The starting design is a helical, 94-residue minibinder that has no well-defined position on its target, the exodeoxyribonuclease 7 small subunit from Novosphingobium aromaticivorans. Nothing here rests on an affinity experiment: the structures and binding outcomes are all computed predictions.

Target sequence: MGTVPELASLSFEEALKELENVVRRLESGEAPLDESIELYARGDALRAHCQARLDAAQARIEAIVADRDGKAQGLRPFDETVG

Starting binder: MSEEEIVEELRELAKRAVKDEEGGIELIKRVREIFGGSEEELEKAIKAYERYSRGPQGMELLRIILVQFMKSKGYSYEEAKKMFERIFEEVENQ

This is the structural model for those sequences.
């Protein structure tokens, strides 16, 4: 699908806007069968893309928290660096 | 064919469609026979159903397909949605 490769470059906000457009087109009932199938497939891919973006953001937050815990313990000992 | 005859016939196929993919394919084929549509459109609809039927929105795909074929016979979008609901109403009570 020509539009699926472009999903990798979309921001979260861009993907949500595109998903809204897809749903609106499908709900209008105006799309012919071929387009409706492509829109359905695109909507499903957009939802998966948004989920992947959320999962990545969660993992980055968890890494930041772990790093702060490490720095806090490093500052606790006698040999602390000037920070 | 009257709407009641269409609903009754398609309801039997719908009962199978919720059980397995082959039932859904039979439903799609019969809908095309009743409402019209090219063999190319039917083949595309079946391929899409095979790919997405197990996804969380497989029932939405069936609705989309029914609407498109019904419009070939002159049904409005709202009439086609209502017919879809009638076809699957008893199936949801399983």
């Amino acid at each position: 699908m020509g539009t699926v490769p472009e999903l990798a470059s979309l921001s979260f906000e861009e993907a949500l806007k595109e998903l809204e457009n897809v749903v609106r087109r499908l709900e209008s009932g105006e799309a012919p069968l071929d387009e409706s199938i492509e829109l359905y497939a695109r909507g499903d891919a957009l939802r998966a893309h948004c989920q992947a973006r959320l999962d990545a953001a969660q993992a980055r937050i968890e890494a930041i928290v772990a790093d702060r815990d490490g720095k806090a313990q490093g500052l606790r000992p006698f040999d602390e660096t000037v920070g | 064919m009257s709407e009641e005859e269409i609903v009754e016939e398609l309801r039997e196929l719908a009962k199978r469609a919720v059980k397995d993919e082959e039932g859904g394919i039979e439903l799609i084929k019969r809908v095309r026979e009743i409402f019209g549509g090219s063999e190319e459109e039917l083949e595309k609809a079946i391929k899409a159903y095979e790919r997405y039927s197990r996804g969380p929105q497989g029932m939405e795909l069936l609705r989309i397909i029914l609407v498109q074929f019904m419009k070939s016979k002159g049904y409005s979008y709202e009439e086609a949605k209502k017919m879809f609901e009638r076809i699957f109403e008893e199936v949801e009570n399983q």

Trial 1 swaps a binder loop glutamine, Q57->W, whose contacts can't be assigned without a settled pose. With this swap, the modelled complex seems about as tightly bound, so the start remains the running best. W57 lies against target Y40 and R47 and makes a backbone hydrogen bond to Y40, with no evident payoff.

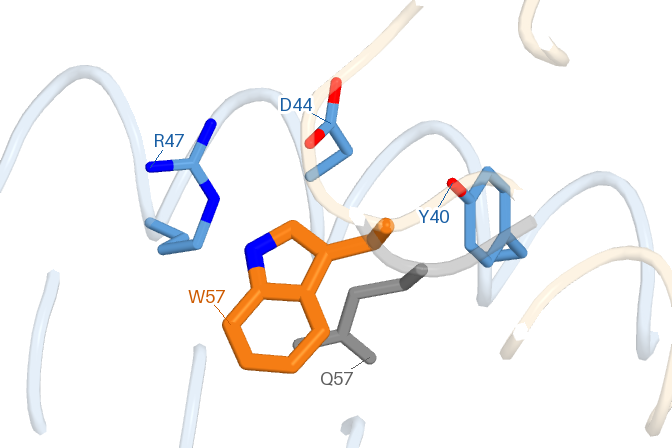
Q57->W near target Y40, D44 and R47, with the old side chain gray, the new one orange and target residues blue. These views use one predicted model apiece and draw its polar contacts as dashes; the text follows the consensus of the predictions, so the two can differ.

Trial 2 is Y77->K in binder helix 5, where the tyrosine likewise has no assignable partners. The variant is predicted to bind about as strongly as the running best and isn't kept. Trading the ring for a flexible, positive side chain leaves the docking unresolved.

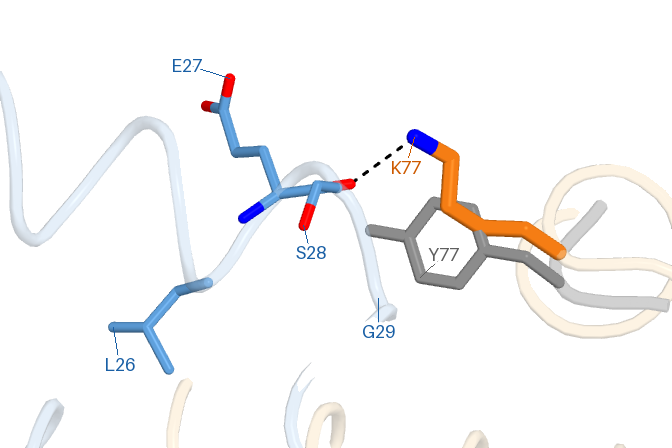
Y77->K beside target L26, E27, S28 and G29.

Trial 3, R51->E, reverses a charge in binder helix 3, again with no known contacts to lose. Predicted binding resembles that of the running best, so R51 stays. The glutamate finds no consistent partner on the target, which may be why it matters little.

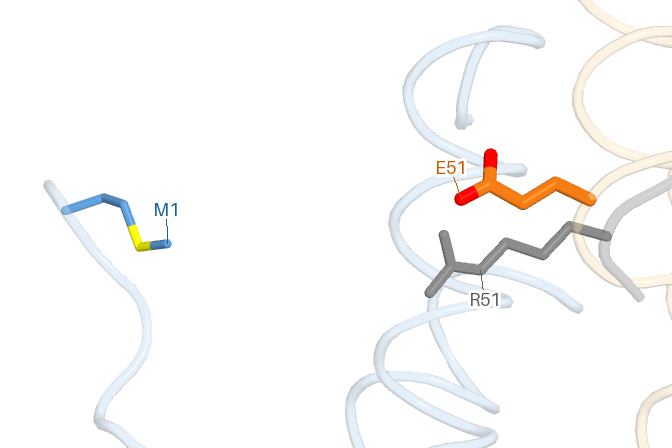
R51->E shown with target M1.

Trial 4, P56->Q, replaces a binder loop proline whose place on the target is undefined. My read of the prediction: probably no real difference, and P56 stays. Glutamine should allow the backbone more freedom, but the binder still has no reliable placement.

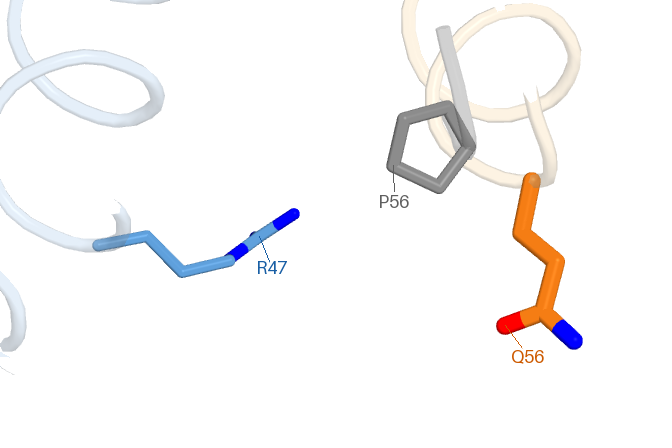
P56->Q shown with target R47.

Trial 5, Q57->F/Q68->H, changes glutamines in the binder's loop and helix 4, neither with established contacts. The computed complex seems about as tightly bound, and neither swap is kept. F57 makes a backbone hydrogen bond to target Y40 and touches Y40, D44 and R47, while H68 meets target L33. These contacts don't explain the lack of a gain.

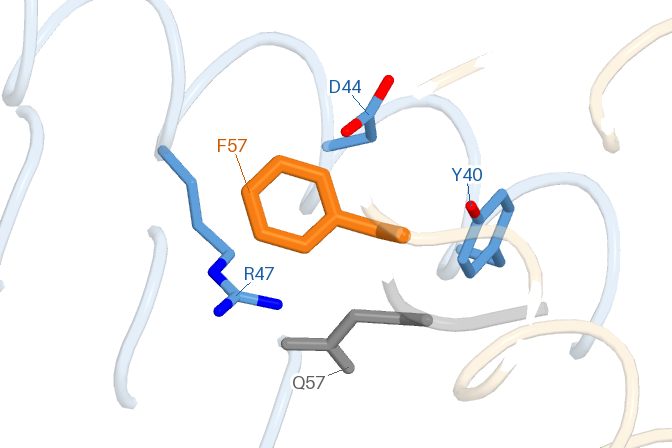
Q57->F near target Y40, D44 and R47.

Trial 6 shortens the same unplaced loop glutamine with Q57->S. This variant is predicted to bind more strongly and becomes the running best. S57 rests against target Y40 and makes a backbone hydrogen bond to it. Tryptophan and phenylalanine make that bond too, so I suspect the advantage lies in a small, polar side chain letting the loop sit comfortably.

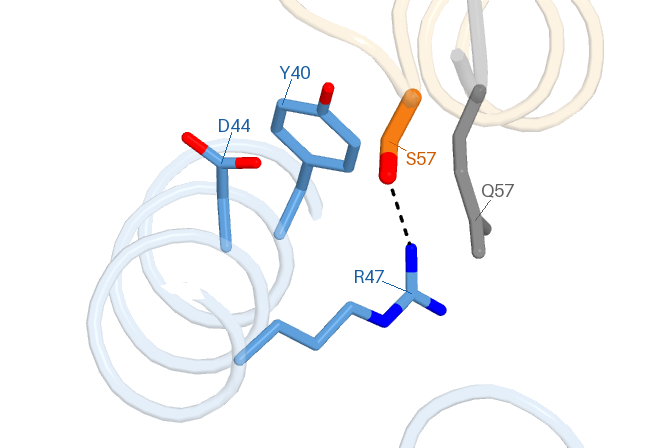
Q57->S with target Y40, D44 and R47.

Trial 7 is A48->T/G58->I. Binder A48, in helix 3, sits against target I37, and G58, in helix 4, just grazes target Y40. Predicted binding falls far behind the running best, so both swaps are dropped. The binder no longer has a dependable pose. Added beta-branched bulk could disturb the fit, but this trial can't assign blame to either position.

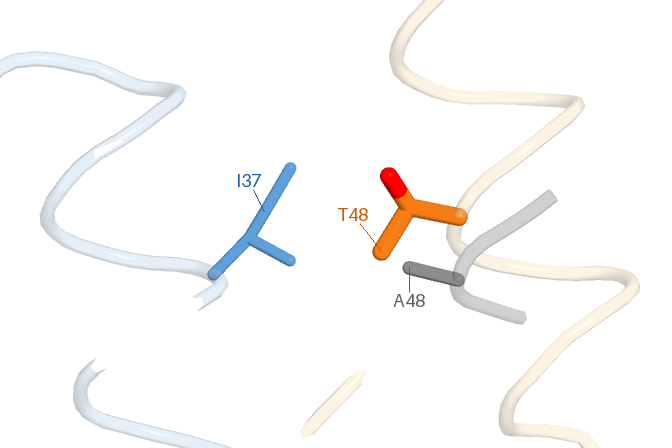
A48->T beside target I37.

Trial 8 is Y52->F/Q68->N. Binder Y52, in helix 3, lies on target Y40 and A41. Binder Q68 touches target L33 and hydrogen-bonds to S36 and the A31 backbone. Going by the model, this is probably a gain in affinity, and both swaps carry forward. F52 keeps the tyrosine's contacts and adds target D44. N68 still touches target L33 and exchanges the old hydrogen bonds for one to the L33 backbone. Shedding a hydroxyl may ease burial of the ring, or the shorter amide may fit better; the two effects aren't separated.

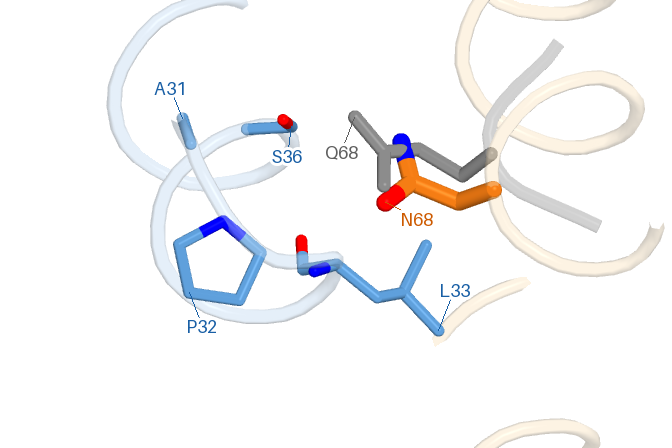
Q68->N among target A31, P32, L33 and S36.

Trial 9, F52->W, enlarges the binder ring that covers target Y40, A41 and D44. The modelled complex seems more loosely bound, so F52 stays. W52 keeps those contacts and hydrogen-bonds to target D44. Binder S57 gains a hydrogen bond to target Y40 and binder I64 reaches target S36, but binder A48 leaves target I37. Perhaps the larger ring shifts helix 3 at a cost the new bonds can't repay.

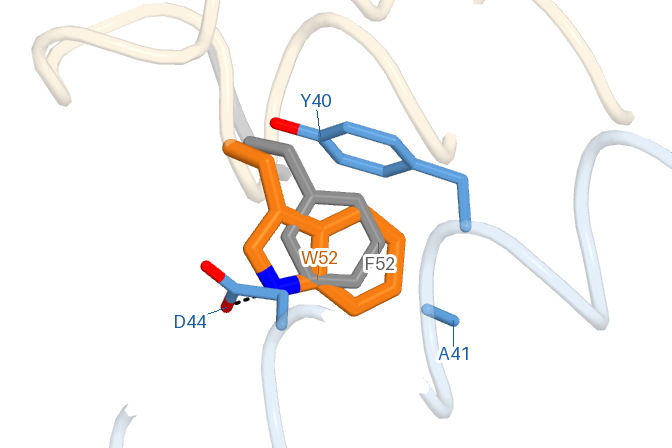
F52->W against target Y40, A41 and D44.

Trial 10 is L61->W/Y77->I. Binder L61, in helix 4, contacts target Y40, while Y77 lies along target E27 and G29. The variant is predicted to bind less strongly than the running best and is set aside. W61 spreads over target S36, I37 and Y40, and I77 touches target G29 and E30. Binder S57 and K71 gain hydrogen bonds to target Y40 and the E30 backbone, respectively. However, binder E41 loses target L33, and binder E60 comes close to target E27. That pairing of negative charges may contribute to the loss.

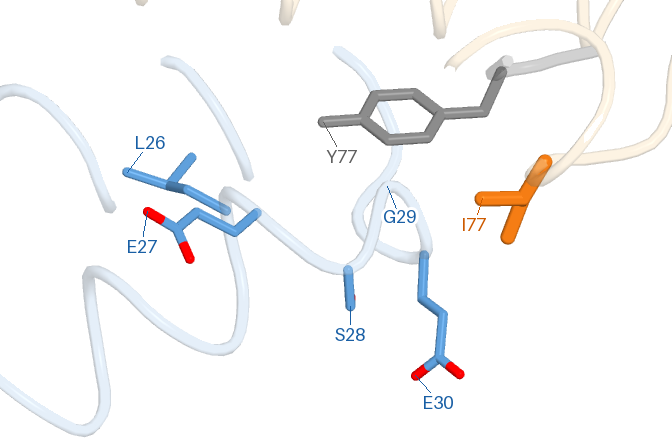
Y77->I alongside target L26 through E30.

Trial 11 is E41->F/G58->E. Binder E41, in helix 3, leans on target L33, and G58 only brushes target Y40. Computed binding trails the running best by a wide margin, and neither swap is kept. The pose becomes too uncertain for contacts to explain why.

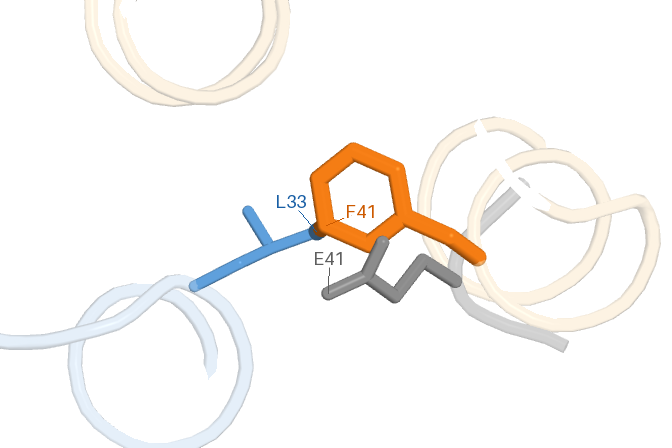
E41->F beside target L33.

Trial 12, G55->S/E60->F, changes a binder loop position and a helix 4 position, neither in regular contact with the target. My read is a probable gain in predicted affinity, making this the running best. S55 hydrogen-bonds to target D44, and F60 nestles against target L26 and Y40. Binder S57 adds hydrogen bonds to target Y40 and D44, and binder Y77 adds one to the target E27 backbone. A hydroxyl suits the carboxylate and a phenyl ring suits the hydrophobic patch, so either swap or both could be responsible.

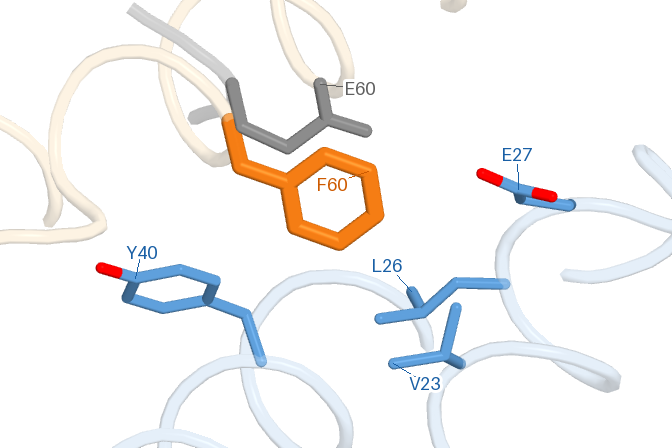
E60->F among target V23, L26, E27 and Y40.

Trial 13 is S57->M/N68->Y. Binder S57 hydrogen-bonds to target Y40 and D44, and N68 to the target L33 backbone. With these swaps, the predicted complex seems more loosely bound, so both are dropped. M57 keeps the backbone bond to target Y40 and touches Y40 and R47, but can't replace serine's hydroxyl bonds. Y68 touches target L33 without the hydrogen bond. Target Y40 also gains a backbone bond from binder G58 and loses contact with binder I64. The lost polar interactions are a plausible cause.

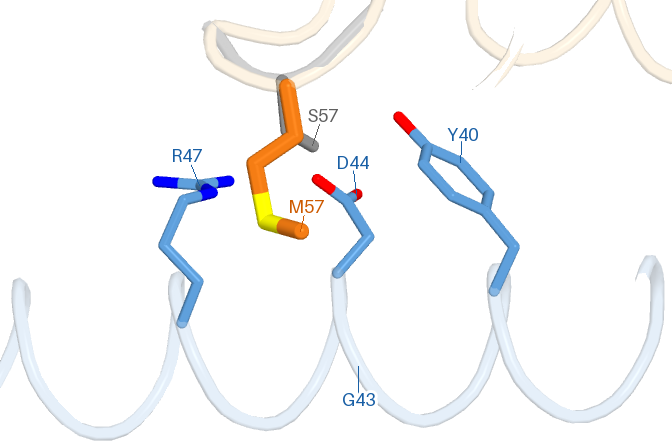
S57->M near target Y40, G43, D44 and R47.

Trial 14, F60->E/N68->Q, restores two starting residues, replacing the binder ring on target L26 and Y40 and the short amide on target L33. The variant is expected to bind less strongly than the running best and isn't kept. E60 hardly reaches target Y40, while Q68 touches target L33 and recovers its bonds to S36 and the A31 backbone. Binder Y77 moves its hydrogen bond from the backbone to the side chain of target E27, which also gains a salt bridge with binder K81. Lost hydrophobic packing may outweigh those additions, though position 60 isn't tested alone.

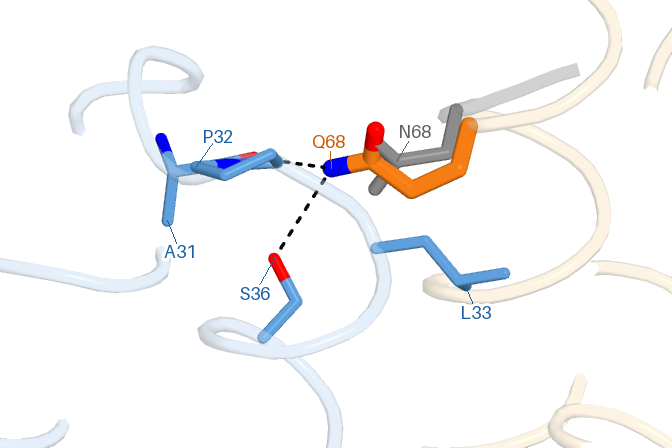
N68->Q among target A31, P32, L33 and S36.

Trial 15 is Y77->H. The binder tyrosine touches target E27 and G29 and hydrogen-bonds to the E27 backbone. Predicted binding slightly surpasses that of the running best, so H77 carries forward. It keeps the hydrogen bond and now lies against target S28 and G29, although binder N68 loses its bond to the target L33 backbone. A smaller polar ring may fit this end of the target helix a little better.

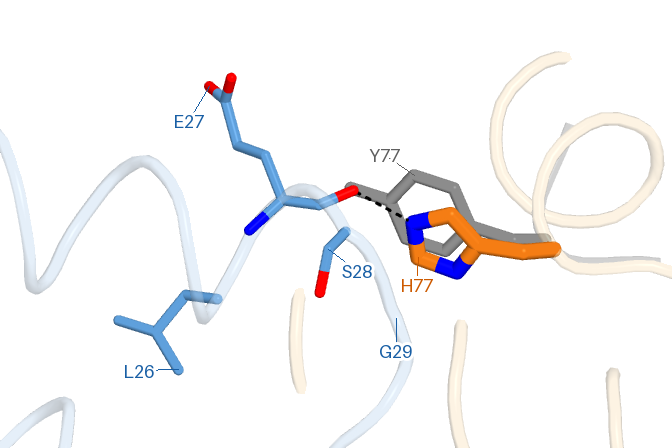
Y77->H beside target L26, E27, S28 and G29.

Trial 16 makes G58->I alone, where the binder glycine skims target Y40. I read the prediction as probably no real difference, and G58 stays. Isoleucine makes equally marginal contact. Binder S55 gains a hydrogen bond to target Y40, while binder S57 loses its packing there and its bond to target D44, and binder H77 leaves target S28. This tolerance casts suspicion on A48->T in trial 7, although the surrounding design has since changed.

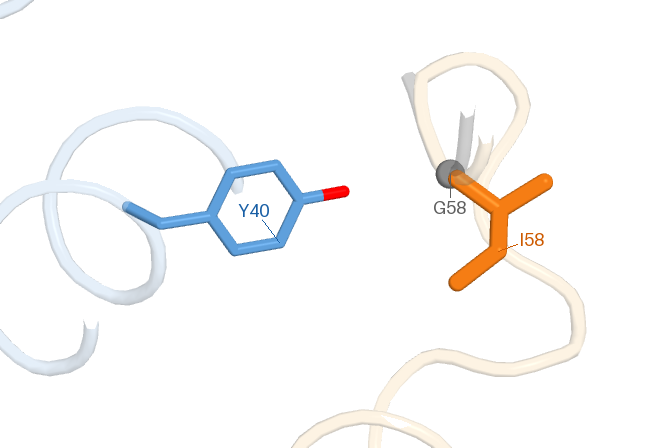
G58->I near target Y40.

Trial 17, L61->V, shortens a binder side chain that presses on target Y40. The modelled complex seems much more loosely bound, so L61 stays. No trustworthy pose remains. Valine has less reach and is a poorer helix former than leucine, and either could undermine the packing around target Y40.

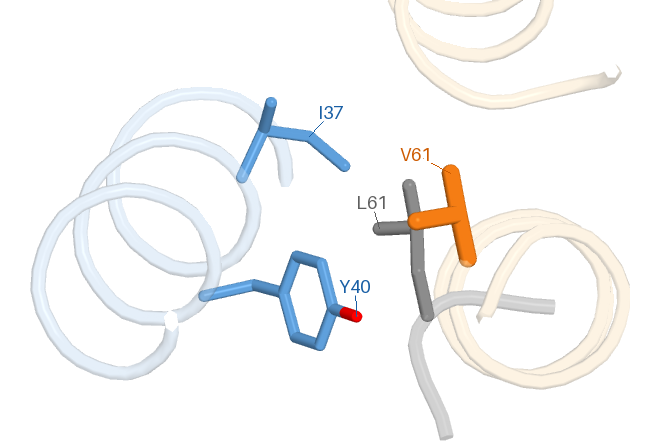
L61->V with target I37 and Y40.

Trial 18 is A45->Y/H77->Q. Binder A45, in helix 3, lightly touches target L33 and I37, while H77 contacts target S28, G29 and the E27 backbone. The variant is predicted to bind far less strongly than the running best and is discarded. Its placement is uncertain. Tyrosine may be too bulky for the alanine's space, but losing the histidine could also matter.

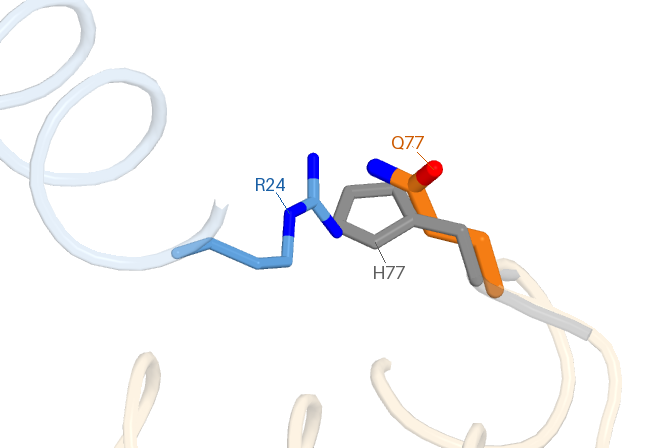
H77->Q near target R24, with the old binder laid onto the new pose.

Trial 19 is S57->D/L61->F. Both binder residues rest on target Y40, and S57 hydrogen-bonds to it and to target D44. Predicted binding lags far behind the running best, so neither swap is kept. D57 retains only the backbone bond to target Y40, while F61 touches target I37 and Y40. Binder S55 switches its hydrogen bond from target D44 to Y40, binder I64 loses target Y40, and binder N68 regains its bond to the target L33 backbone. Repulsion between the new aspartate and target D44 is a reasonable guess, as is crowding by the ring.

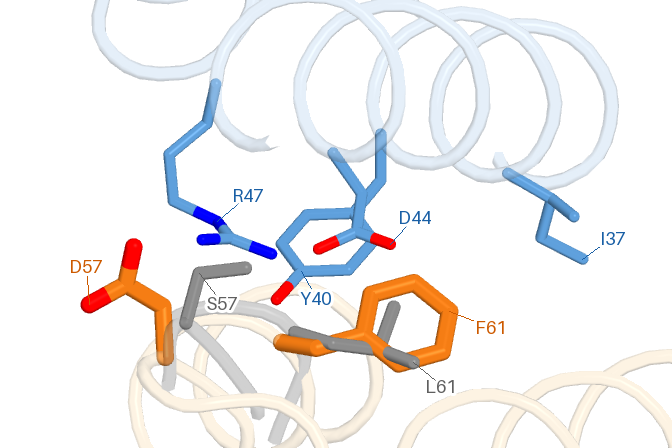
S57->D/L61->F with target I37, Y40, D44 and R47.

The overall best is the trial 15 design, Y52->F/G55->S/Q57->S/E60->F/Q68->N/Y77->H. It is predicted to bind far better than the start, with moderate confidence in the modelled interface.

Final binder: MSEEEIVEELRELAKRAVKDEEGGIELIKRVREIFGGSEEELEKAIKAYERFSRSPSGMFLLRIILVNFMKSKGYSHEEAKKMFERIFEEVENQ

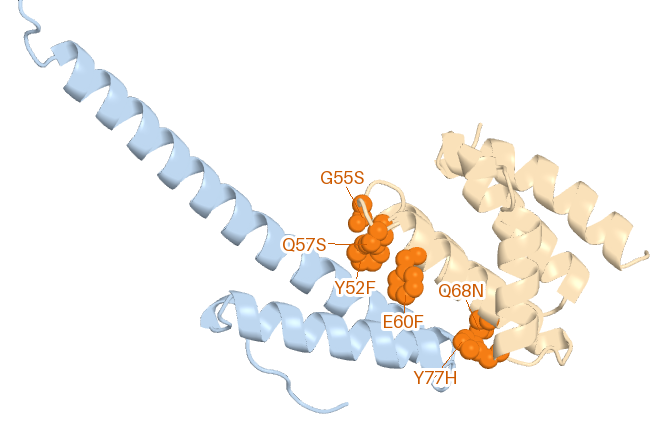
The whole final complex, with the target pale blue, the binder pale orange and side chains that differ from the start as orange spheres.

For this target, the predictions favor hydrophobic packing around its Y40 and small hydrogen-bond donors beside its D44. Binder F52, F60, L61 and I64 surround the tyrosine, with F60 and I64 also covering target L26. Binder S55 and S57 supply hydroxyls to target D44, and the P56 between them rests on target R47. Of the retained swaps, only S57 and H77 show a benefit on their own; the others arrive in pairs.

Farther out, the favored design has a small A48 against target I37, E41 and the short amide N68 against target L33, and K44 in a salt bridge with target D34. Binder K71 hydrogen-bonds to the target G29 backbone, and the compact polar ring of H77, a slight preference, bonds to the target E27 backbone.

The predictions argue against enlarging binder position 52 to tryptophan or shortening 61 to valine. With less certainty, because the swaps are paired, they also disfavor aromatics at 61, extra bulk at 41, 45 or 48, longer side chains at 68, methionine at 57, and negative charge at 57 or 60. Several variants add contacts without improving predicted binding, so weigh each new contact against what it displaces.